The binder covered a largely helical surface on a DUF559 domain-containing protein from Deinococcus. The site joined a helix near the N-terminus, the arginine- and lysine-rich stretch that follows it, and a mixed polar and nonpolar helical patch toward the C-terminus.

Target sequence: MTPEEALLWRHLRGKKLGVSFRRQEPMGRYVADFVCYEQSLVIELDGSQHLNSEADRQRDADMAEHGFETLRFWNHEIRNNLSGVLERIQQTLEARGEL

Starting antibody Fv: VH: EVQLVESGGGLVQPGGSLRLSCAASGFTFSSYIMNWVRQAPGKGLEWVGEIDYPDPDYTTHYAESVKGRFTISRDDSKNSLYLQMNSLKTEDTAVYYCARLHDLLGPGDSPEYLFHPWGQGTTVTVSS VL: DIVMTQTPLSLSVTPGQPASISCKSSQSLSVGGVKSGLNWVLQKPGQSPQRLIYEASKRASGVPDRFSGSGSGTDFTLKISRVEAEDVGVYYCMQDLSLPTFGQGTKLEIK

A model of the two together, with the target as the first chain:
């Protein structure tokens, strides 16, 4: 687990945002960095040199076929704006509607 | 009661090494992020670094001033936290505390037994 | 890194009078819009630091109710309603949203 994943995980674990997350979760042929099954939300963290790849597009499309929304964050966002990352996650959880 | 007891401080020359220990009791040590914080003589508190608990990994983070020179480790079977300090500089002279800083922020969580979440400190003096 | 700035850095108070300490952060400390990763820590003379306030406004166990914390986002305040002799020491704000950082400290003295 990367340092940035560890920074985020300490805020997701233990239902700190009101719902359960799992980390490094096998989902078919993919492994999600974080997933909330209750709200069908996947969270992926990417390094700053990561480019929009065809693999990312297909992965997100495959998750969407099963009702999962994917949020992607750069590692530098975790380091430099963790409050904003958490706000976006909370807003997405609320918008998905079952709290 | 929660207790944190640091040891291993002493006098060391610049460029030398020292290993600090922190013995923990009164709580489930393996469930908490553990931190080292230091205080130079007459100065304020400075965070040194942290080590996460084993689920999922023992991830570490360090202040820029010590990165590459200090290494934090833990032994959950012994309820012990360690700080290996290498390439010591005179500006590393300080009292070193172990502490729990990241308490649970979840619904209803409270650090009820963290009345004194810091140890008594151990003194490191780096001098020629 | 999140920079924490305290004011004042020194405070001299007559016993029984109120005291107020400000802490400002370089980034929002909000967690989900309802909690703040802001703590107040007291180091009494010759003692180890101890937590007074967590989540900006919640008192740690055993902390007298004359201590209160307030604020959100980037601006936070610690108030002591009636300063007592045992309150002397250095007060630090500290954020635990990300990698911890401390303010410079505010030394409280009795006049």
């Amino acid at each position: 687990m990367t340092p940035e994943e560890a920074l985020l995980w300490r805020h997701l674990r233990g239902k700190k945002l009101g719902v359960s997350f799992r980390r490094q979760e096998p989902m078919g042929r993919y492994v999600a960095d974080f997933v909330c099954y209750e709200q069908s939300l996947v969270i992926e963290l990417d390094g700053s040199q990561h480019l929009n790849s065809e693999a990312d597009r297909q992965r997100d499309a495959d998750m969407a076929e099963h009702g999962f929304e994917t949020l992607r964050f750069w590692n530098h966002e975790i380091r430099n704006n963790l409050s904003g990352v958490l706000e976006r996650i909370q807003q997405t959880l609320e918008a998905r509607g079952e709290l | 009661e929660v207790q944190l007891v640091e040891s291993g401080g002493g006098l060391v020359q610049p460029g030398g090494s020292l290993r600090l220990s922190c013995a923990a009791s009164g709580f489930t040590f393996s469930s908490y992020i553990m931190n080292w914080v230091r205080q130079a003589p007459g100065k304020g508190l400075e965070w040194v670094g942290e080590i996460d608990y084993p689920d999922p990994d023992y991830t570490t983070h360090y202040a820029e001033s010590v990165k590459g020179r200090f290494t934090i480790s833990r032994d959950d079977s012994k309820n012990s936290l360690y700080l290996q300090m290498n390439s010591l500089k005179t500006e590393d002279t300080a009292v070193y505390y172990c502490a729990r800083l990241h308490d649970l922020l979840g619904p209803g969580d409270s650090p009820e037994y963290l009345f004194h979440p810091w140890g008594q400190g151990t003194t490191v003096t780096v001098s020629s | 890194d999140i920079v924490m700035t305290q004011t004042p850095l020194s405070l001299s108070v007559t016993p029984g009078q109120p005291a107020s300490i400000s802490c400002k952060s370089s980034q929002s400390l909000s967690v989900g819009g309802v909690k703040s990763g802001l703590n107040w820590v007291l180091q009494k003379p010759g003692q180890s630091p101890q937590r007074l306030i967590y989540e900006a406004s919640k008192r740690a166990s055993g902390v007298p109710d004359r201590f209160s914390g307030s604020g959100s986002g980037t601006d936070f305040t610690l108030k002591i309603s009636r300063v007592e002799a045992e309150d002397v020491g250095v007060y630090y704000c500290m954020q635990d949203l990300s990698l911890p950082t401390f303010g410079q400290g505010t030394k409280l003295e009795i006049k």

All structures and outcomes described here came from computation, and none was measured. Residues are numbered sequentially along each chain, not by an antibody convention. Binder residues carry VH or VL, and all others belong to the target. Each mutant was built on and compared with the template, meaning the best design up to that point.

## VH p.Ile33Trp with VL p.Leu29Asp

VH Ile33 in CDR-H1 lay against Arg10, while VL Leu29 in CDR-L1 only grazed Ser83. Together, the substitutions left the Fv a much weaker predicted binder, and they were dropped. The mutant could not be placed reliably on the target. The large indole may have crowded Arg10, or the new charge may have unsettled CDR-L1, but the two effects could not be separated.

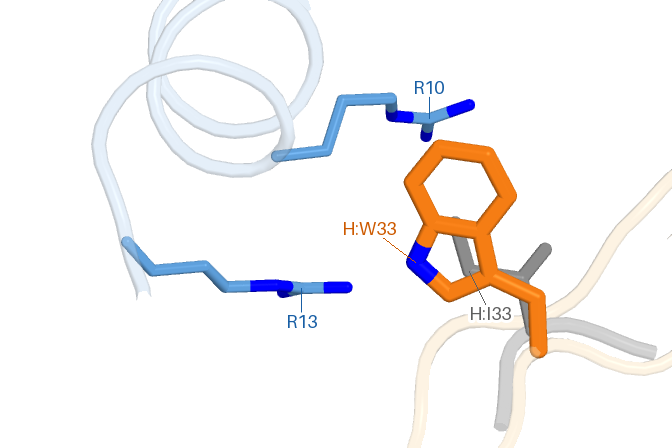
VH p.Ile33Trp is overlaid on the template's pose, with the old side chain gray, the new one orange, and target Arg10 and Arg13 blue. In every panel, a dashed line is a polar contact in that particular model; the description keeps to bonds found in a majority of the models.

## VH p.Asp52Arg

VH Asp52 in CDR-H2 formed a salt bridge with Arg13. For this charge reversal, predicted binding was far lower, so the aspartate stayed. No dependable pose emerged. The substitution probably replaced an attraction with repulsion beside Arg10 and Arg13.

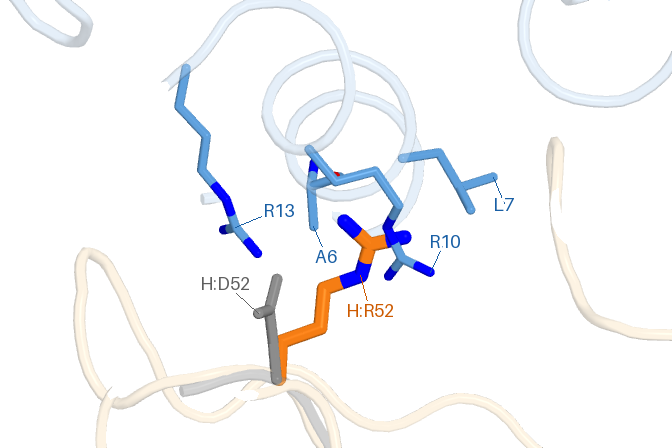
VH p.Asp52Arg is overlaid on the template's pose near target Ala6, Leu7, Arg10 and Arg13.

## VL p.Val34Ser with VL p.Lys35Arg

Neither of these CDR-L1 residues had a consistent contact with the target. Once both substitutions were made, the modelled interaction was strengthened, and this mutant became the template. The new residues also lacked steady partners, so the contacts did not explain the gain, and neither substitution could be credited alone.

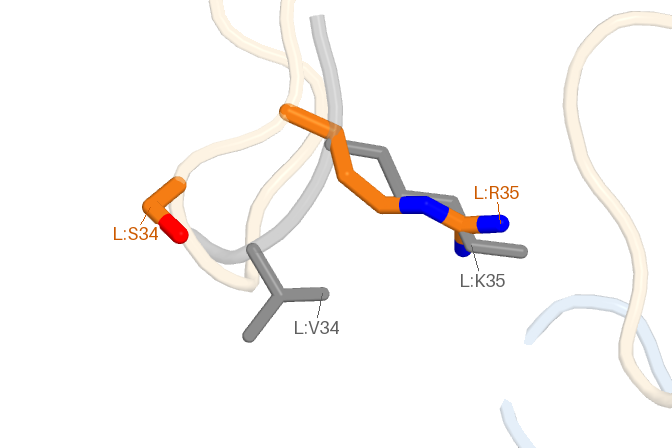
VL p.Val34Ser and VL p.Lys35Arg are shown, with no target residue near enough to draw.

## VL p.Leu29Tyr

VL Leu29 in CDR-L1 made only glancing contact with Ser83. Tyrosine left the Fv a far weaker binder in the prediction, and leucine was kept. The complex had no well-defined arrangement. Since both mutants at this position fared badly, the leucine may have mattered for shaping the loop whose neighboring residues hydrogen-bonded to Ser83.

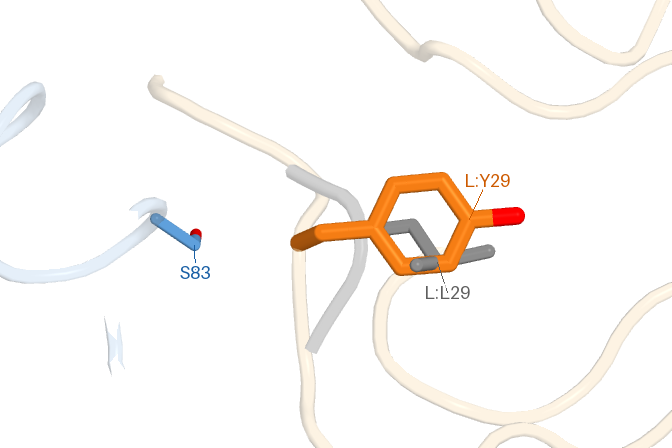
VL p.Leu29Tyr is overlaid on the template's pose beside target Ser83.

## VH p.Tyr53Asn

VH Tyr53 in CDR-H2 rested against Arg13 and hydrogen-bonded to it. For the asparagine mutant, computed binding was higher, and the substitution was carried forward. VH Asn53 hardly reached Arg13, while VH Pro56 regained the packing against Trp9 seen in the starting design. Removing the bulky ring may have let the loop settle better, outweighing the direct contacts given up.

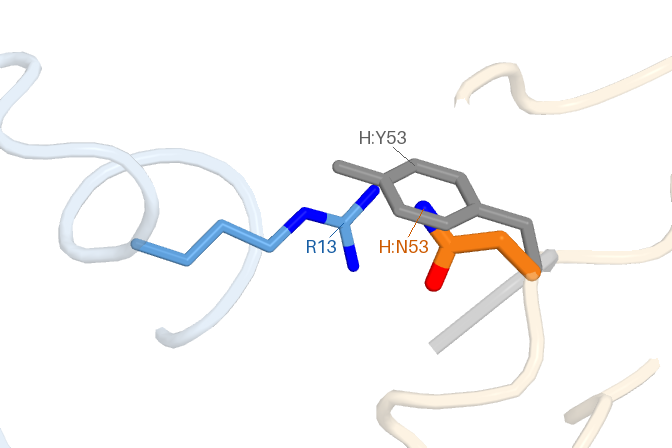
VH p.Tyr53Asn is shown with target Arg13.

## VL p.Lys58Asn

VL Lys58 in CDR-L2 had no regular partner on the target. With asparagine in place, the predicted interaction was preserved at about the template's level, and the substitution was not adopted. The new side chain likewise held no contact. VL Gln27 recovered a hydrogen bond to the Asn80 backbone, without evident benefit.

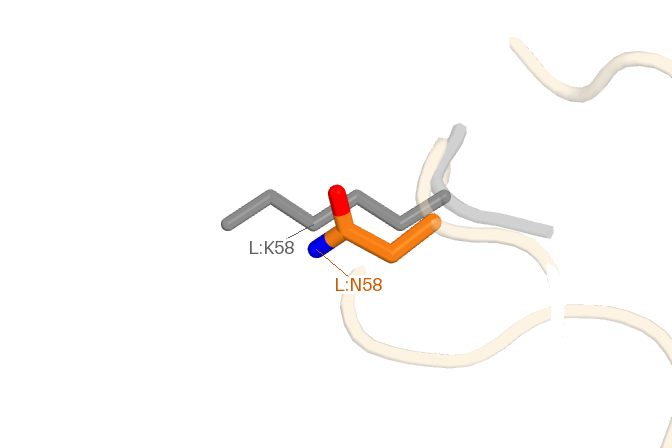
VL p.Lys58Asn is shown, with no target residue within drawing range.

## VL p.Gln27Asn with VL p.Leu97Ser

VL Gln27 in CDR-L1 leaned on Asn80. VL Leu97 in CDR-L3 packed against Leu82 and Ser83, and its backbone hydrogen-bonded to His11. The pair of substitutions left a much weaker predicted binder and was discarded. No reliable binding geometry was found. Serine would offer little nonpolar surface to Leu82, though shortening the glutamine could also have contributed.

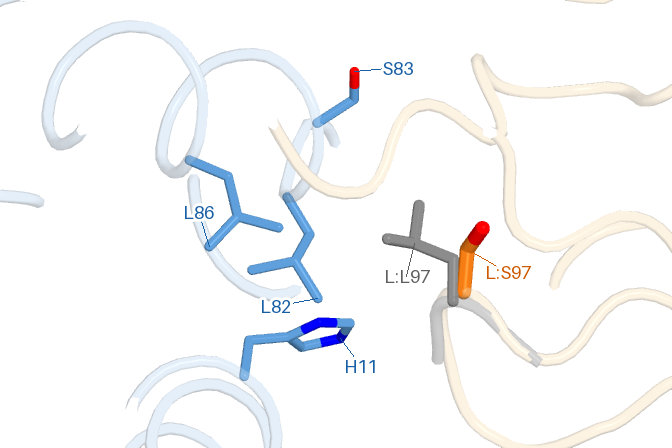
VL p.Leu97Ser is overlaid on the template's pose near target His11, Leu82, Ser83 and Leu86.

## VH p.Asp57Phe

VH Asp57 in CDR-H2 made a salt bridge with Arg23. For the phenylalanine mutant, modelled binding was far lower, and the template stood. The ring merely brushed Arg23. VH Asp55 lost its hydrogen bond and packing with Trp9, as well as its backbone hydrogen bond to Arg13, although VH Asn53 gained a hydrogen bond to Arg13. The charge pair had probably helped hold the surrounding loop in position.

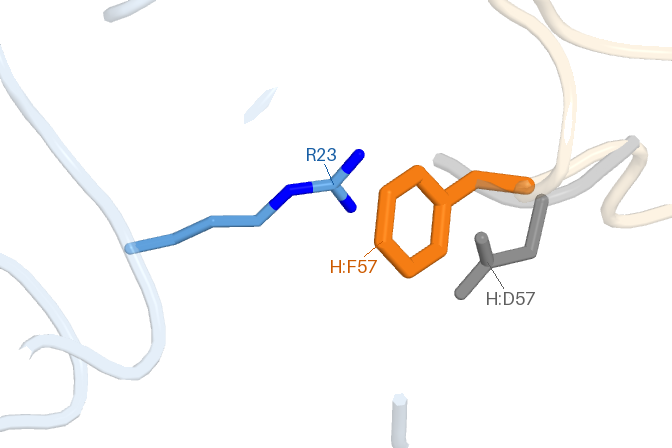
VH p.Asp57Phe is shown with target Arg23.

## VH p.Asp57Gln with VL p.Leu97His

VH Asp57 paired with Arg23, and VL Leu97 met His11, Leu82 and Ser83. Once both were replaced, the predicted interaction was severely undermined, and neither substitution was kept. The mutant's placement on the target was uncertain. Glutamine removed a negative charge, and histidine brought a polar ring to a site suited to nonpolar packing. Either could have caused the loss.

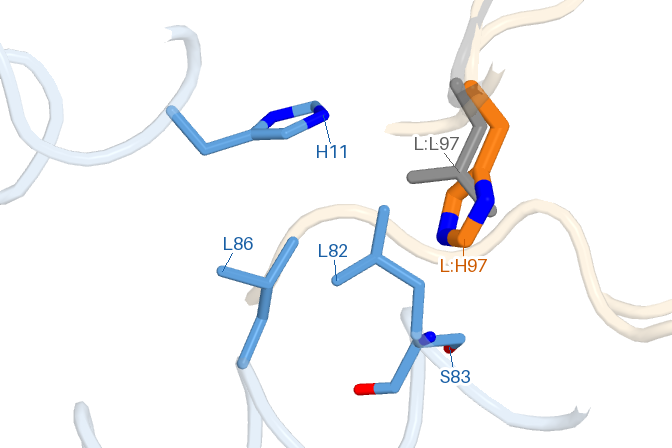
VL p.Leu97His is overlaid on the template's pose among target His11, Leu82, Ser83 and Leu86.

## VL p.Gln27Leu

VL Gln27 in CDR-L1 sat against Asn80. Leucine left the Fv a weaker computed binder and was not retained. It still packed against Asn80, so the contacts offered no clear explanation. An amide may suit this polar spot because it can hydrogen-bond to the Asn80 backbone, as glutamine did in some of the designs.

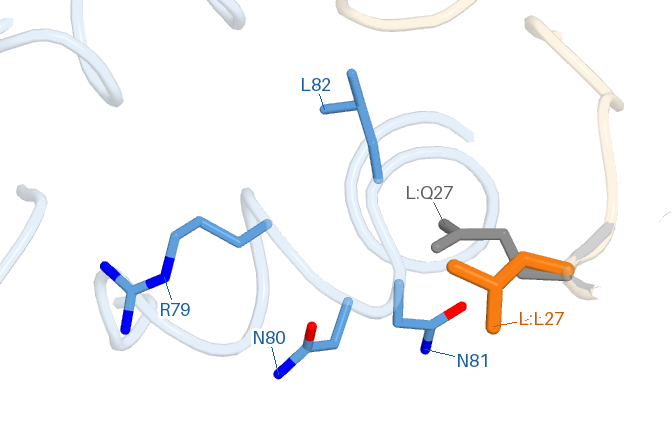
VL p.Gln27Leu is shown with target Arg79, Asn80, Asn81 and Leu82.

## VH p.Leu104Ile

VH Leu104 in CDR-H3 lightly touched His11 and Lys16. For the isoleucine mutant, predicted binding was essentially steady, and the template was unchanged. Isoleucine made the same faint contacts, suggesting that the fit was too loose for side-chain branching to matter.

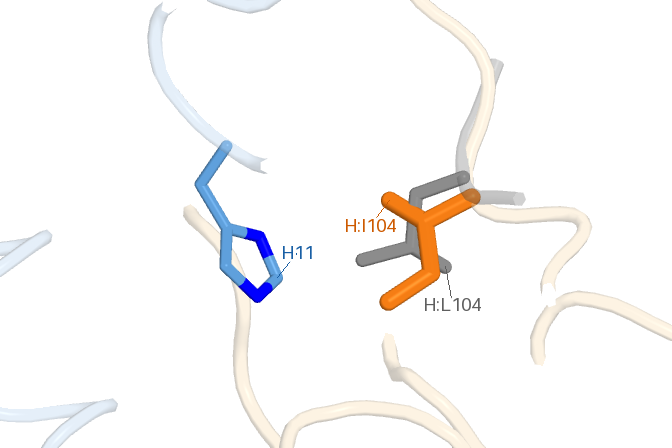
VH p.Leu104Ile is shown beside target His11.

## VL p.Leu99Pro

VL Leu99 in CDR-L3 made a hydrophobic contact with Leu7. Once proline was introduced, the modelled interaction was badly undermined, so leucine remained. No trustworthy pose was obtained. Proline has less reach and restricts the backbone, so it may have both removed the packing and distorted the loop carrying VL Leu97.

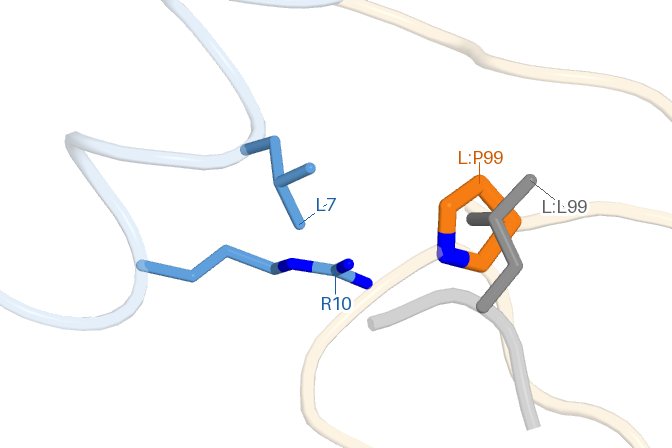
VL p.Leu99Pro is overlaid on the template's pose near target Leu7 and Arg10.

## VL p.Gly33Asp

VL Gly33 in CDR-L1 just reached Gln90. Aspartate left the Fv about as good a predicted binder as before and was not taken forward. Its contact with Gln90 remained marginal. This edge of the interface apparently had room for a charged side chain but offered it no useful partner.

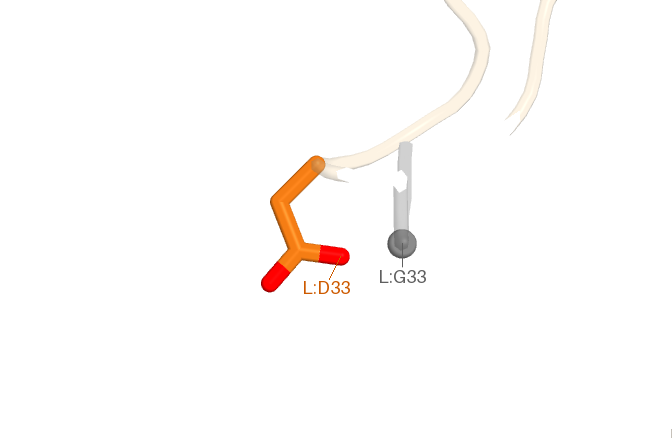
VL p.Gly33Asp is shown, with no target residue close enough to appear.

## VL p.Pro100Ser

VL Pro100 in CDR-L3 had no persistent target contact. For the serine mutant, computed binding held roughly steady, and the template was retained. Serine did not engage the target either. The loop seemingly did not depend on proline's rigidity at this position.

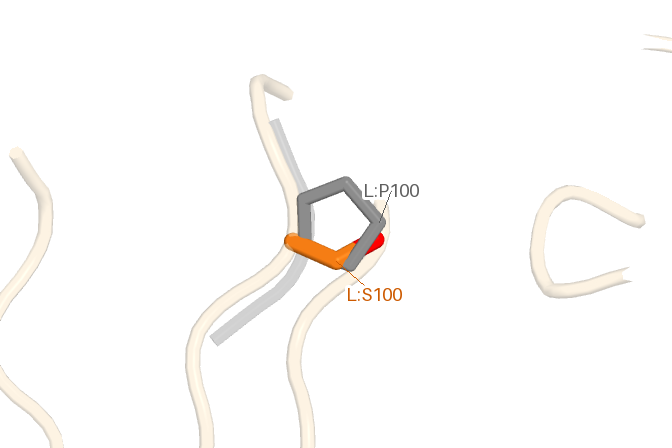
VL p.Pro100Ser is shown without target residues, as none lay near enough.

## VH p.Ile33Gln with VL p.Ser30Gln

VH Ile33 packed against Arg10, and the backbone of VL Ser30 in CDR-L1 hydrogen-bonded to Ser83. Once both became glutamine, the predicted interaction was undermined, and the mutant was set aside. VL Gln30 kept the backbone bond, whereas VH Gln33 only skimmed Arg10 and Arg13. VH Asp55 lost its packing and hydrogen bond with Trp9 and its backbone bond to Arg13. These changes pointed toward the VH substitution, but it was not tested alone.

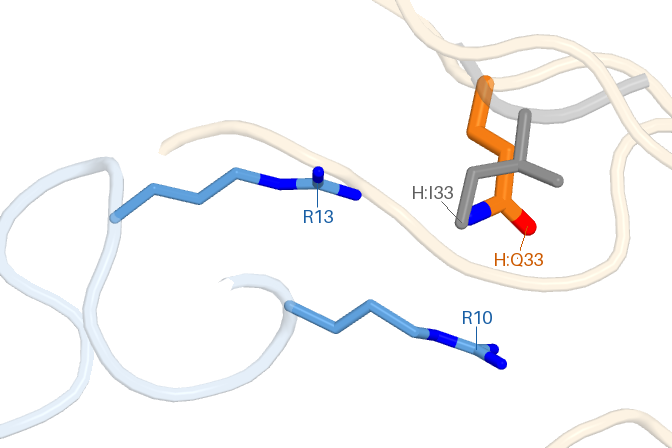
VH p.Ile33Gln is shown with target Arg10 and Arg13.

## VH p.Pro56Ala

VH Pro56 in CDR-H2 rested on Met1 and Trp9. Alanine left the Fv a stronger predicted binder, and this mutant became the template. VH Ala56 made only light contact with Met1, Trp9, Arg13 and Arg23. The backbone of VH Asp55 now hydrogen-bonded to Arg23 instead of Arg13, and its salt bridge with Arg23 disappeared. VL Arg35 gained a hydrogen bond to the Lys16 backbone. Releasing the proline constraint may have allowed a better fit across the interface.

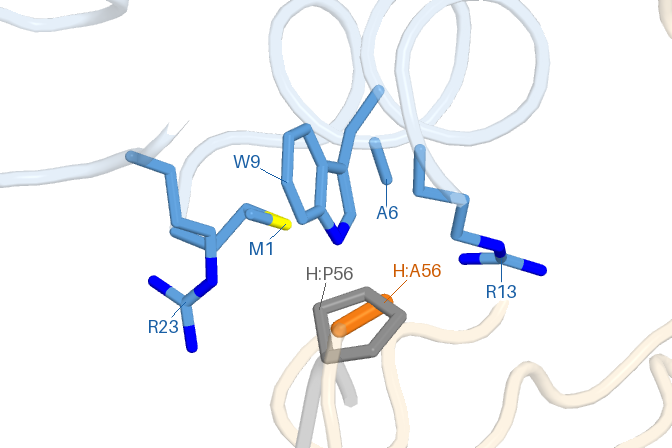
VH p.Pro56Ala is shown among target Met1, Ala6, Trp9, Arg13 and Arg23.

## VH p.Ile33Leu

VH Ile33 still lay against Arg10 in the new template. For the leucine mutant, expected binding was about level, and isoleucine stayed. Leucine only brushed Arg10 and Arg13, and VH Asp52 lost a salt bridge with Arg10. A similarly sized aliphatic residue seemed sufficient here, even with looser contacts.

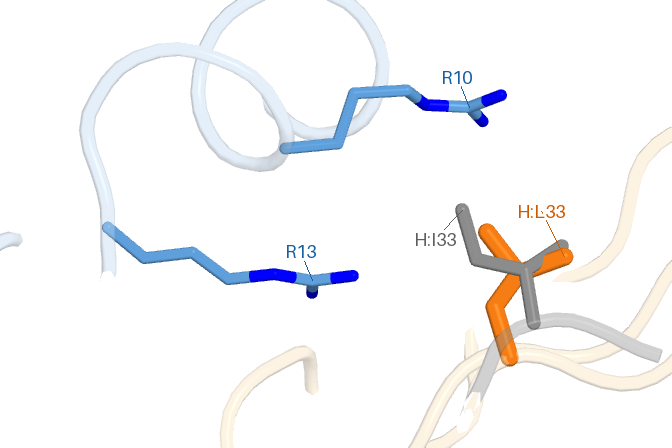
VH p.Ile33Leu is shown beside target Arg10 and Arg13.

## VH p.Ala56Ser

VH Ala56 in CDR-H2 grazed Met1, Trp9, Arg13 and Arg23. Once serine was introduced, the modelled interaction was preserved much as in the template, which kept its alanine. Serine hydrogen-bonded to Trp9 and Arg13, perhaps gaining only enough to repay the cost of taking its hydroxyl out of water. Both small residues would have given the backbone more freedom than proline.

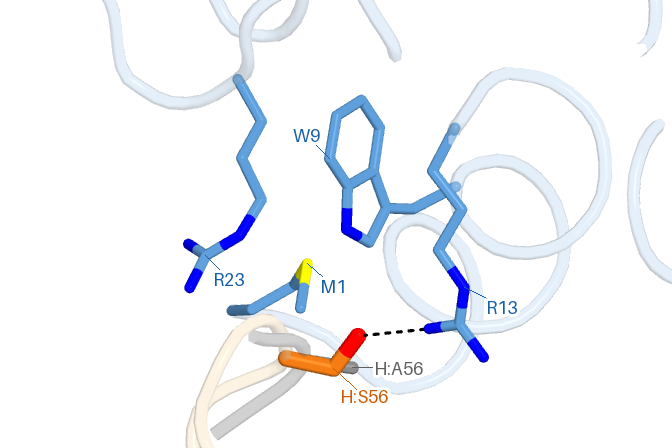
VH p.Ala56Ser is shown with target Met1, Trp9, Arg13 and Arg23.

## The best design and what the predictions favored

Best design overall: VH: EVQLVESGGGLVQPGGSLRLSCAASGFTFSSYIMNWVRQAPGKGLEWVGEIDNPDADYTTHYAESVKGRFTISRDDSKNSLYLQMNSLKTEDTAVYYCARLHDLLGPGDSPEYLFHPWGQGTTVTVSS VL: DIVMTQTPLSLSVTPGQPASISCKSSQSLSVGGSRSGLNWVLQKPGQSPQRLIYEASKRASGVPDRFSGSGSGTDFTLKISRVEAEDVGVYYCMQDLSLPTFGQGTKLEIK

This Fv carried VH p.Tyr53Asn, VH p.Pro56Ala, VL p.Val34Ser and VL p.Lys35Arg. Its predicted binding was far better than that of the starting design, and its interface was modelled with confidence.

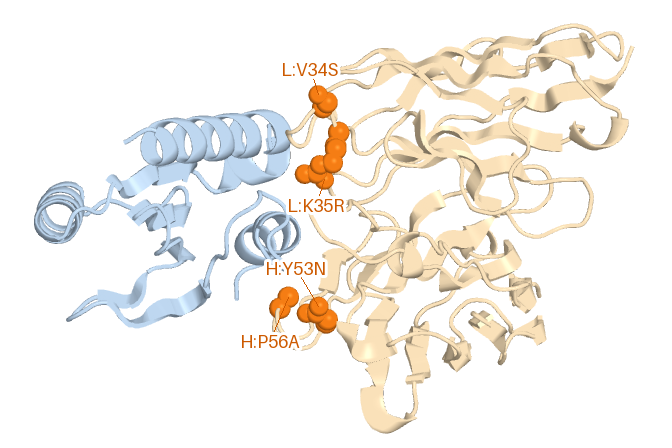
The whole final complex is shown with the target pale blue, the binder pale orange, and the side chains that differ from the start as orange spheres.

The predictions favored acidic CDR-H2 side chains facing the target's arginines. VH Glu50 paired with Arg10, VH Asp52 with Arg10 and Arg13, and VH Asp57 with Arg23, and single substitutions supported keeping both of these aspartates. Within that loop, asparagine was preferred to tyrosine at VH 53, and alanine or serine suited VH 56. Nearby, VH 33 accepted isoleucine or leucine beside Arg10.

On VL, the favored arrangement put leucine at 97 against Leu82 and Ser83, leucine at 99 against Leu7, and glutamine at 27 against Asn80, with VL Ser34 and VL Arg35 preferred as a pair. VL Ser28 and the backbone of VL Ser30 hydrogen-bonded to Ser83. Other contacts were present but never probed directly, including VH Asp55 with Trp9 and Arg23, VH Thr59 with Ala6, framework VH His61 with Pro3 and Leu7, VH Pro107 with Lys16, and VL Val31 with Leu86.

The predictions argued against a positive charge at VH 52, an aromatic replacement for VH Asp57, leucine at VL 27, proline at VL 99, and tyrosine in place of VL Leu29, despite that residue's slight contact. On the less direct evidence of paired substitutions, they also discouraged bulky or polar side chains at VH 33, aspartate at VL 29, and polar replacements for VL Leu97.